Teaching a nanobody to grip an acidic, greasy surface on IscX

The target is IscX, a bacterial protein associated with iron-sulfur cluster assembly, and the binder is a nanobody, a single antibody domain that makes contact mainly through three loops called CDR1, CDR2 and CDR3. The site poses a mixed chemical problem. One helix offers oily side chains, Ile68 and Ile71, next to polar Gln69 and acidic Asp72. Phe34 and Trp82 add aromatic surface nearby, and a run of aspartates from Asp74 to Asp79 crowds the edge with negative charge. A binder therefore needs greasy surface in some places and positive charge or hydrogen bonds in others, each in the right spot.

Target sequence: MTRPIPHPASRFSWDNETAIVRALEAAYPRVSRFNLTPEKLEEMIRSLPGFMNGSGPPDDDIFNRLIIQWIDLDEDDDDGRWDAGA

Starting nanobody sequence: QVQLQESGGGLVQAGGSLRLSCAASGSTSGITITGWYRQAPGKQRELVAVIKNGRPHYADSVKGRFTISRDNAKNTVYLQMDSLRPEDTAVYYCNALTKGENPKLYWGQGTQVTVSS

Structure prediction before any mutation:
Amino acid sequence: MTRPIPHPASRFSWDNETAIVRALEAAYPRVSRFNLTPEKLEEMIRSLPGFMNGSGPPDDDIFNRLIIQWIDLDEDDDDGRWDAGA
Amino acid sequence: QVQLQESGGGLVQAGGSLRLSCAASGSTSGITITGWYRQAPGKQRELVAVIKNGRPHYADSVKGRFTISRDNAKNTVYLQMDSLRPEDTAVYYCNALTKGENPKLYWGQGTQVTVSS
């Protein structure tokens, strides 16, 4: 069983925060977005399929932006993702 | 441009209450989510609560003690903090995310909350 090879059109980096957030939700749909340290979040991002590890993060605030943007993906669901906590 | 102004911090004894306010001004129509972070001495800034479309979400450490709410007429978000503990001592920062091709996160200046035993 061969592993899928990332498609070139799905490659992204620190300059595409929307792509990062979508990939985070796809890869970690049950992870609590609270209490993630910047170090842990960076590790998670660098492990995303299609993420290009050519440079470092552009600024220190990016991780706060990404967490809030990730939460902003939520629809009108008052008990779904928020109680997954494990 | 969005400007955020916090108020309501101070010194309170354990078990007490404080209400923080975060007033937004400027180009506020694009704000999609507003929240509170806190930073204790020697610690990293941590997410406390957020509100989007009137729906609140909380960190486990504050659930049942803190309530986030929004007054749309005043463009102001509140954090009601009850049953305060010494470990809640921190600088509290509000923030707001604006929608768009280039999302921007705006921060207030921070307000000190000190809970003494």

Residues are numbered sequentially along each chain, so the nanobody numbers follow no antibody scheme. Every structure and outcome below was computed, not measured: the effects come from how a structure prediction model scored the interface, and no experiment has confirmed them.

In the starting model, the nanobody's Thr32 and Ile33 (CDR1) met the target's Asp72, and Ile33 also touched Ile71. Lys52 (CDR2) formed a salt bridge with Asp72, Arg55 formed one with Asp78, and His57 lay against Phe34 and Trp82. From CDR3, Leu97 covered Ile68, Gln69 and Asp72, while Leu105 sat among Asn64, Arg65 and Ile68.

The first variant combined T32D and I33L in CDR1 with V50D and A59V in and beside CDR2. It was predicted to impair binding severely, so the starting design remained the best design so far. Thr32 had held Asp72 by a hydrogen bond, and Ala59 had rested on Phe34. The model gave no reliable placement for the variant, so its new contacts cannot be read. Two added acids facing an already acidic site probably brought repulsion, though the four effects cannot be separated.

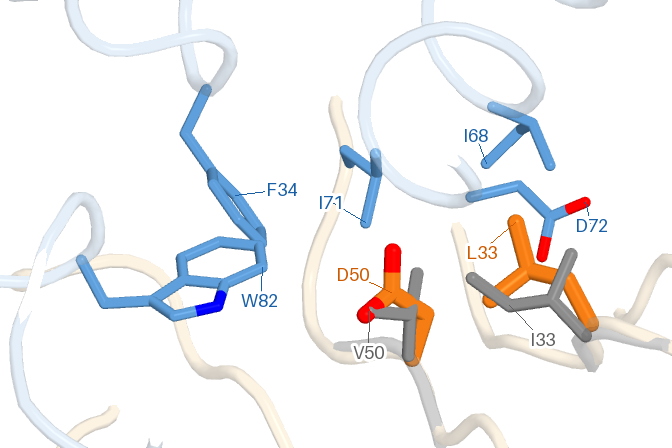
I33L and V50D, laid onto the earlier pose, near the target's Phe34, Ile68, Ile71, Asp72 and Trp82; the old side chains are gray, the new ones orange and the target's residues blue. The close-ups each come from a single predicted structure, whose polar contacts are dashed; the text goes by what most predictions agree on, which may be fewer bonds.

The next variant carried K52Q and Y58M in CDR2 and L97R and L105M in CDR3. Predicted binding was far weaker, and none of the four was kept. Lys52 had paired its positive charge with Asp72 and hydrogen-bonded to the backbone of Asp72 and Asp74. Glutamine is polar but uncharged, so a lost salt bridge may have contributed. The modelled pose was too uncertain to show what replaced the old contacts, or which mutation mattered most.

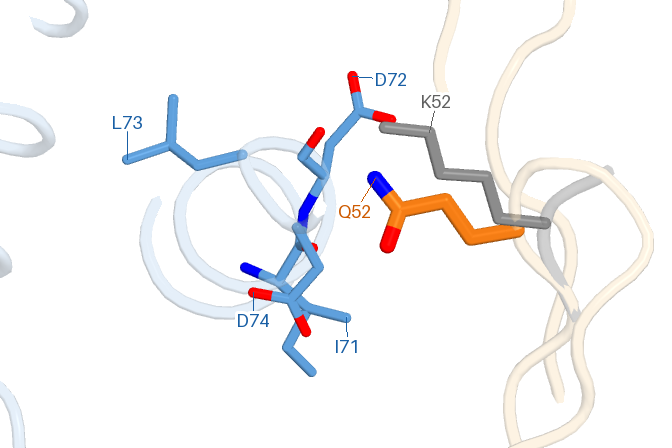
K52Q, laid onto the earlier pose, beside the target's Ile71, Asp72, Leu73 and Asp74.

V50L, R55G, A59P and P103V were then tried together. Binding was predicted to stay about the same, and the starting design was retained. Leu50 reached Ile68 and Ile71 more fully than Val50 had, while Pro59 stayed on Phe34 and Val103 on Gln69. Gly55, having no side chain, gave up the salt bridge to Asp78. The pose also shifted: Lys99 gained a salt bridge with Asp72, but Thr32 lost its hydrogen bond there and His57 moved off Trp82. Gains and losses may simply have offset each other.

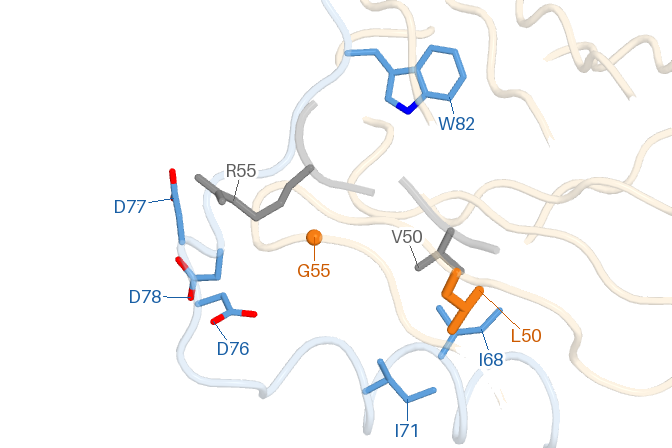
V50L and R55G near the target's Ile68, Ile71, Asp76, Asp77, Asp78 and Trp82.

Another four-part variant joined K52L, R55S and A59H in the CDR2 region with L97T in CDR3. The complex was predicted to be strongly destabilized, and the starting design still stood. Lys52 and Arg55 had both answered target aspartates with positive charge; leucine and serine cannot. That loss is a plausible cause, but Leu97 was also replaced by a smaller, more polar residue, and without a dependable pose the contributions stay tangled.

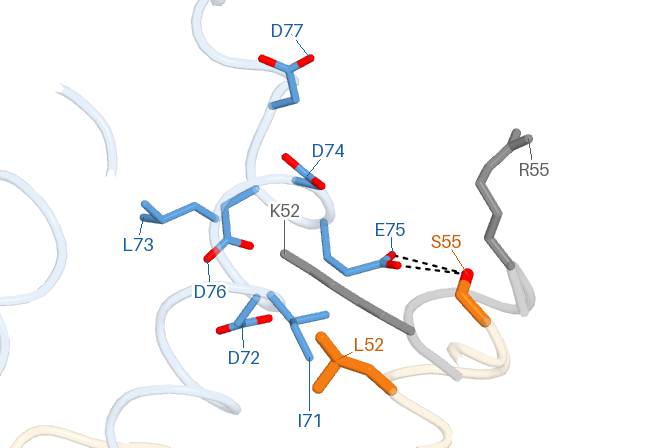
K52L and R55S beside the acidic stretch of the target, with Ile71, Asp72, Leu73, Asp74, Glu75, Asp76 and Asp77 drawn.

Y58L came alone, at a CDR2 position where the tyrosine had made only slight contact with Phe34. The modelled interaction got stronger, and Leu58 was carried forward. The new hydrogen bond to Asp83 came from residue 58's backbone, not from the leucine side chain. Around it, Lys52 now touched Trp82, Asn53 hydrogen-bonded to Asp76, and Arg55's side chain hydrogen-bonded to the backbone of Asp76. The benefit thus seems to lie in how the whole loop settled, rather than in leucine's own greasy surface.

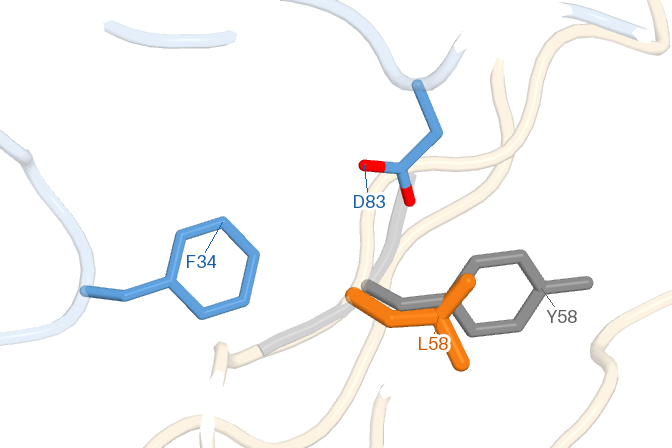
Y58L near the target's Phe34 and Asp83.

T32R, also a single mutation, placed a long, positively charged side chain in CDR1 opposite Asp72. It was predicted to impair binding, and Thr32 was kept. Arg32 did form a salt bridge with Asp72, but the hydrogen bond made by threonine disappeared. Ile33 also gave up Asp72 for Ile68, and both Lys52 and Arg55 lost their contact with Trp82. One new charge pair apparently did not repay those losses.

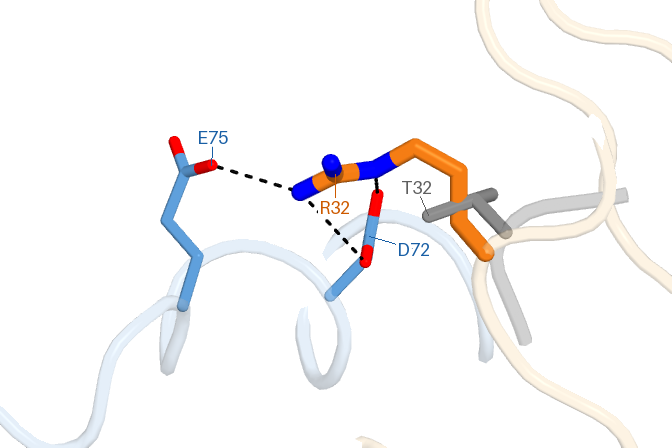
T32R near the target's Asp72 and Glu75.

In L97I, a CDR3 leucine gave way to isoleucine, which has the same atoms but branches closer to the backbone. This small change was predicted to weaken binding greatly, and Leu97 stayed. Ile97 still covered Ile68 and Gln69 but no longer reached Asp72. The pose shifted, and Thr32 and Ile33 lost their contacts with Asp72 as well. The difference in side-chain shape probably explains the lost reach, since greasiness hardly changed.

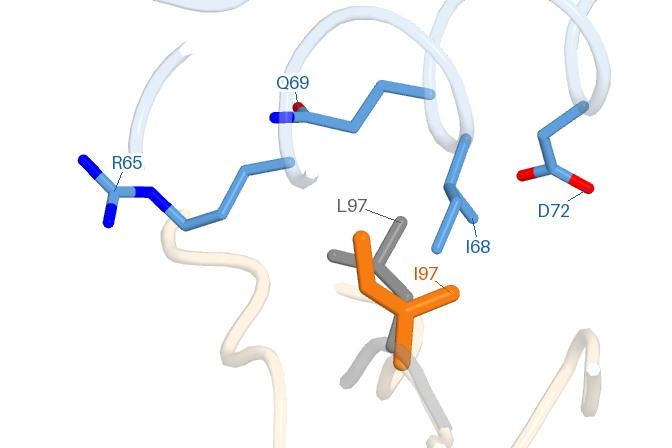
L97I near the target's Arg65, Ile68, Gln69 and Asp72.

L105E put an acid in place of the CDR3 leucine that sat among Asn64, Arg65 and Ile68. Predicted binding was far weaker, and Leu105 was kept. The model offered no trustworthy pose for Glu105. A likely reason is that a charged side chain is a poor partner for oily Ile68, even with the positively charged Arg65 nearby.

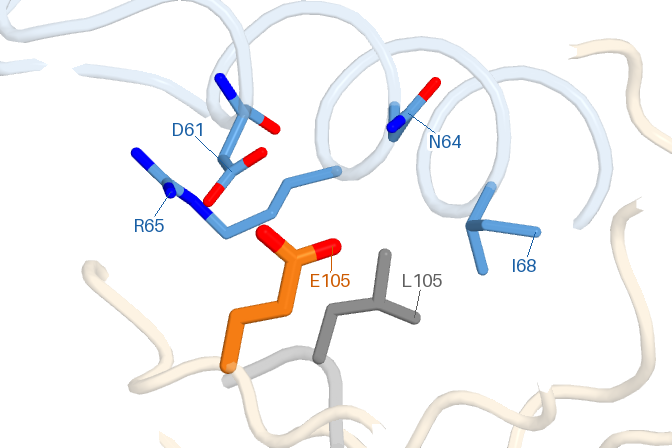
L105E among the target's Asp61, Asn64, Arg65 and Ile68.

Next, K52R and N53R added arginines to CDR2, alongside A59F and L97Y. The combination was predicted to destabilize the complex severely, and the best design so far did not change. Locally the picture looked healthy: Arg52 kept its salt bridge with Asp72, Arg53 gained one with Asp76, and Phe59 and Tyr97 held the contacts of the residues they replaced. Elsewhere, Thr32, Tyr37 and Gln44 lost contacts with Asp72, Ile68 and Pro38. These modest losses do not clearly account for so large a drop.

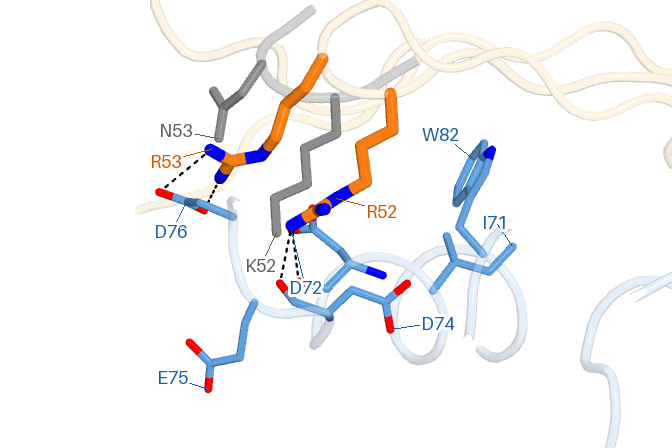
K52R and N53R near the target's Ile71, Asp72, Asp74, Glu75, Asp76 and Trp82.

R55L, L58F, L97H and L105S were combined across CDR2 and CDR3. Binding was again predicted to be impaired severely, and all four were dropped. Arg55 had been hydrogen-bonding to the backbone of Asp76 and resting on Trp82, while Leu97 and Leu105 together covered much of the helix around Ile68. Two more polar residues in those leucine positions probably suited that oily surface poorly. No clear pose emerged, so the share of each mutation is unknown.

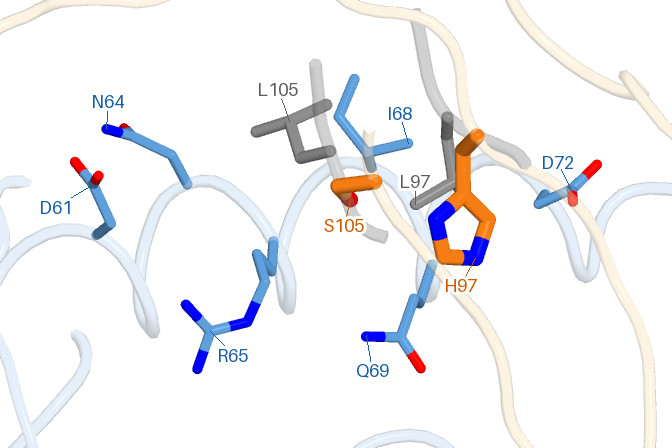
L97H and L105S along the target helix, with Asp61, Asn64, Arg65, Ile68, Gln69 and Asp72 drawn.

The following variant held V50G and R55T in CDR2 with L97I and K99R in CDR3. The modelled interaction became much weaker, and nothing was carried forward. Arg99 preserved the salt bridge that Lys99 had made with Asp72. Gly50, however, kept only a trace of valine's contact with Trp82, Thr55 reached nothing on the target, and Ile97 swapped Gln69 and Asp72 for Phe34. The nanobody adopted a different pose. L97I had scored badly by itself, so it may have contributed here too.

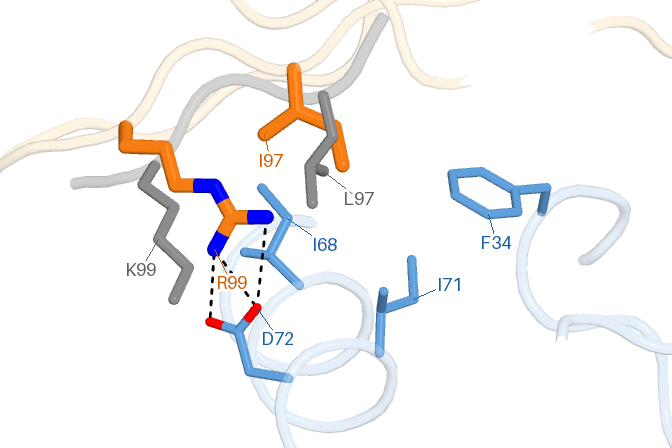
L97I and K99R, with the old binder laid onto the new pose, near the target's Phe34, Ile68, Ile71 and Asp72.

P56T and H57G altered the tip of CDR2, and K99R accompanied them in CDR3. Together they were predicted to improve binding, and all three were carried forward. Thr56 formed a backbone-to-backbone hydrogen bond with Asp83, where Pro56 had made only slight contact. Gly57 gave up most of histidine's contact with Phe34 and Trp82, yet Val50 now reached Phe34 and Ile71, and the backbone of Asp60 hydrogen-bonded to Asn35. Arg99 kept the salt bridge with Asp72. Proline lacks the backbone N-H that other residues can offer for hydrogen bonding, so replacing it may have helped, but the three effects were not separated.

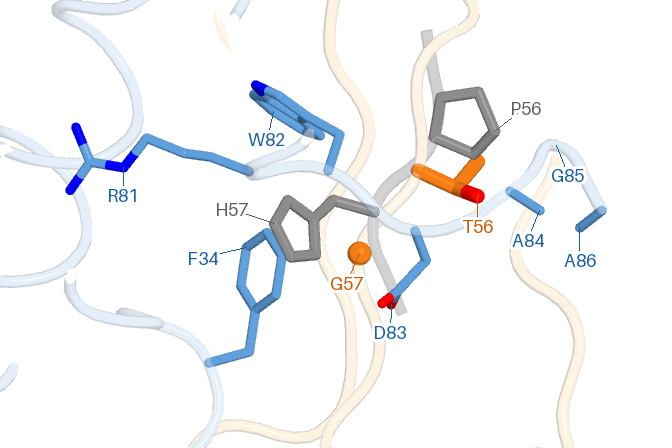
P56T and H57G near the target's Phe34, Arg81, Trp82, Asp83, Ala84, Gly85 and Ala86.

G30S in CDR1, L58Y in CDR2 and L97Y in CDR3 made up the next variant. Predicted binding barely moved, and the best design so far was left as it was. Ser30, like Gly30, found no lasting partner on the target. Tyr58 kept the backbone hydrogen bond to Asp83 and added side-chain contact with it, and Tyr97 covered the same three residues as Leu97. Arg55 lost a hydrogen bond to the backbone of Glu75. With the main contacts largely intact, a flat result is unsurprising.

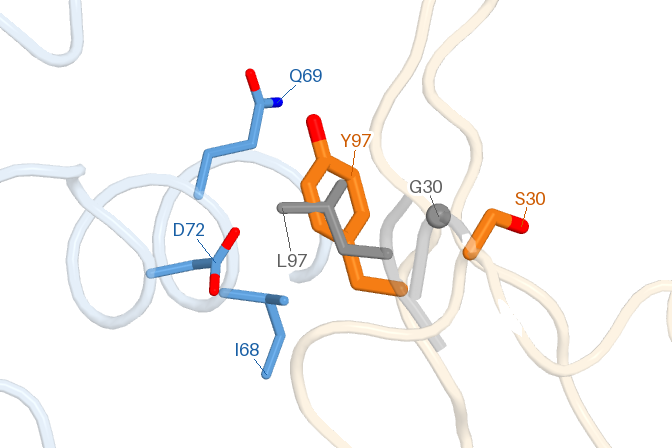
L97Y and G30S, with the target's Ile68, Gln69 and Asp72 drawn.

I33V in CDR1 was joined by three CDR2 mutations: G54E, T56V and L58Y. The complex was predicted to be stabilized, and all four were carried forward, returning position 58 to its original tyrosine. Val33 touched Ile68 and Asp72, in place of Ile71 and Asp72. Val56 kept the backbone pairing with Asp83, which does not depend on its side chain. Tyr58 again added contact with Asp83, and Lys63 now met that acid too. Glu54 touched nothing steadily. The firmer hold on Asp83 may explain the gain, but no single mutation can claim it.

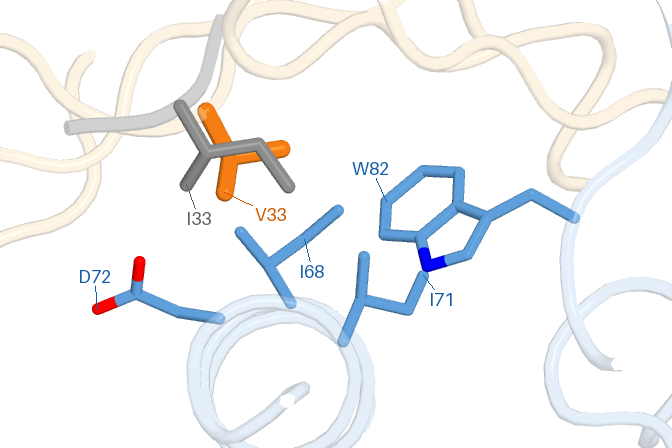
I33V near the target's Ile68, Ile71, Asp72 and Trp82.

T32N was next combined with G57F and Y58F. Binding was predicted to be impaired severely, and none was kept. Asn32 retained the hydrogen bond to Asp72 but lost the closer contact, and Phe58 kept only its backbone bond to Asp83. Phe57 spread over Phe34 and Trp82, a seemingly good match of aromatic surfaces, while Arg45 gained a salt bridge with Asp61. Against this, Asp60 lost its contacts with Asn35, possibly because the bulky Phe57 disturbed the loop.

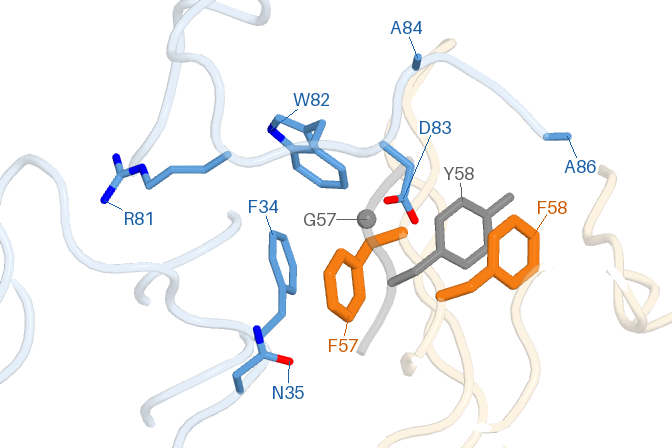
G57F and Y58F near the target's Phe34, Asn35, Arg81, Trp82, Asp83, Ala84 and Ala86.

V50T, A59R and L105M formed another combination. Predicted binding was much weaker, and the best design so far remained in place. Thr50 held Phe34 but lost Ile71, perhaps because its hydroxyl makes it less suited than valine to an oily neighbor. Arg59 made the same slight contacts as Ala59, and Met105 touched the same residues as Leu105. Tyr37 exchanged contact with Ile68 for a hydrogen bond to the backbone of Asn64. The changes look small beside the size of the predicted loss.

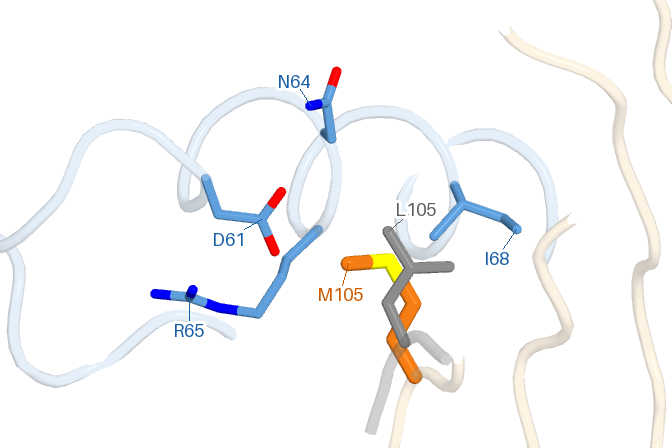
L105M near the target's Asp61, Asn64, Arg65 and Ile68.

L97F tested a single aromatic replacement in CDR3. It was predicted to leave binding about the same, and Leu97 was retained. Phe97 still covered Ile68, Gln69 and Asp72. Arg99 added a hydrogen bond to the backbone of Asp72, while Thr32 lost some contact with that residue. A large, greasy side chain that reaches all three target residues seems acceptable here, even when its shape changes.

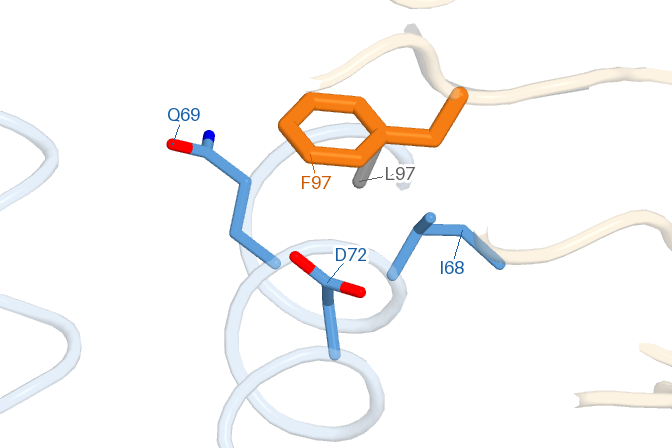
L97F near the target's Ile68, Gln69 and Asp72.

G57I put a branched, oily side chain at the tip of CDR2, with no other mutation. It was predicted to weaken binding greatly, so Gly57 stayed. Ile57 actually gained contact with Phe34, Ile71 and Trp82. But Asp60 again lost its hold on Asn35, as it had with Phe57, and Thr32 loosened from Asp72. Bulk at position 57 may cost more in the surrounding loop than it earns directly.

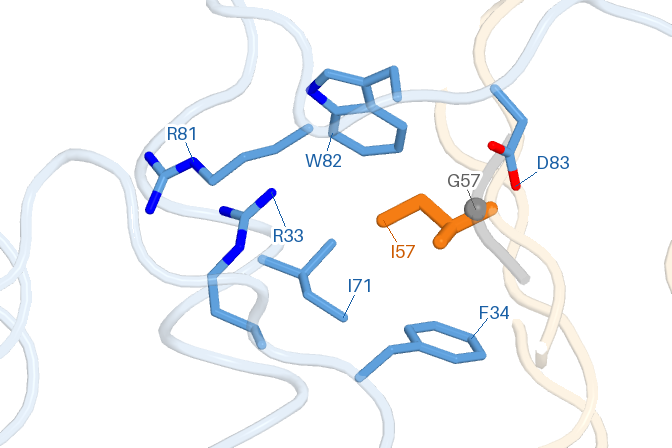
G57I near the target's Arg33, Phe34, Ile71, Arg81, Trp82 and Asp83.

V33F, R55G and R99K were made together in the three CDRs. The variant was predicted to impair binding severely, and none of it was kept. Arg55 had by then become heavily engaged, with salt bridges to Asp76 and Asp79, and Gly55 left almost nothing in its place. Lys99 preserved the salt bridge with Asp72, while Phe33 exchanged Asp72 for Ile71. Losing Arg55's charge beside so many acids is a likely contributor, though the combination does not prove it.

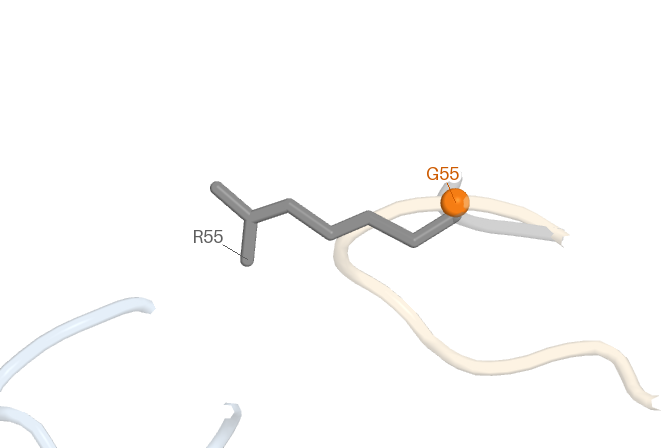
R55G, with the old binder laid onto the new pose; no target residue lies close enough to be drawn.

The overall best was the variant that brought in I33V, G54E, T56V and L58Y. Compared with the start, it carries I33V, G54E, P56V, H57G and K99R, with Tyr58 restored, and its predicted binding is far stronger.

Final nanobody sequence: QVQLQESGGGLVQAGGSLRLSCAASGSTSGITVTGWYRQAPGKQRELVAVIKNERVGYADSVKGRFTISRDNAKNTVYLQMDSLRPEDTAVYYCNALTRGENPKLYWGQGTQVTVSS

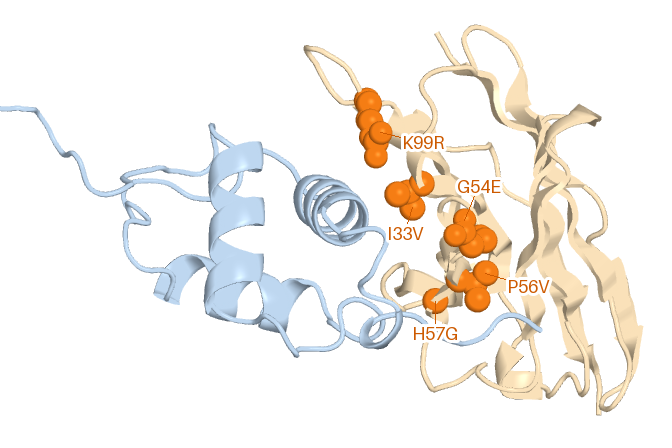
The whole final complex, with the target in pale blue, the binder in pale orange and the side chains that differ from the start shown as orange spheres.

What this target wants from a binder, as far as the predictions go, is greasy contact on the helix framed by well-placed positive charge. At position 97 they favor a large side chain that covers Ile68, Gln69 and Asp72: leucine and phenylalanine served about equally, tyrosine was tolerated in one combination, and isoleucine fell short. Position 105 favors leucine; glutamate was strongly disfavored alone, while serine and methionine failed only in company. At position 32, threonine suits Asp72 better than arginine does, despite the latter's charge.

Lys52 and Arg55 supply positive charge to the aspartates, and variants lacking either charge usually fared badly, though always alongside other mutations. Either lysine or arginine at 99 can pair with Asp72. Position 57 is best kept small, since added bulk scored poorly even when it gained contacts. Near Asp83, the backbone of residues 56 and 58 does much of the work, and position 58 accepts leucine or tyrosine depending on its surroundings. The broader caution is to avoid adding acids that face Asp72, and not to judge a mutation by its new contacts alone: here, those contacts often came at the expense of others.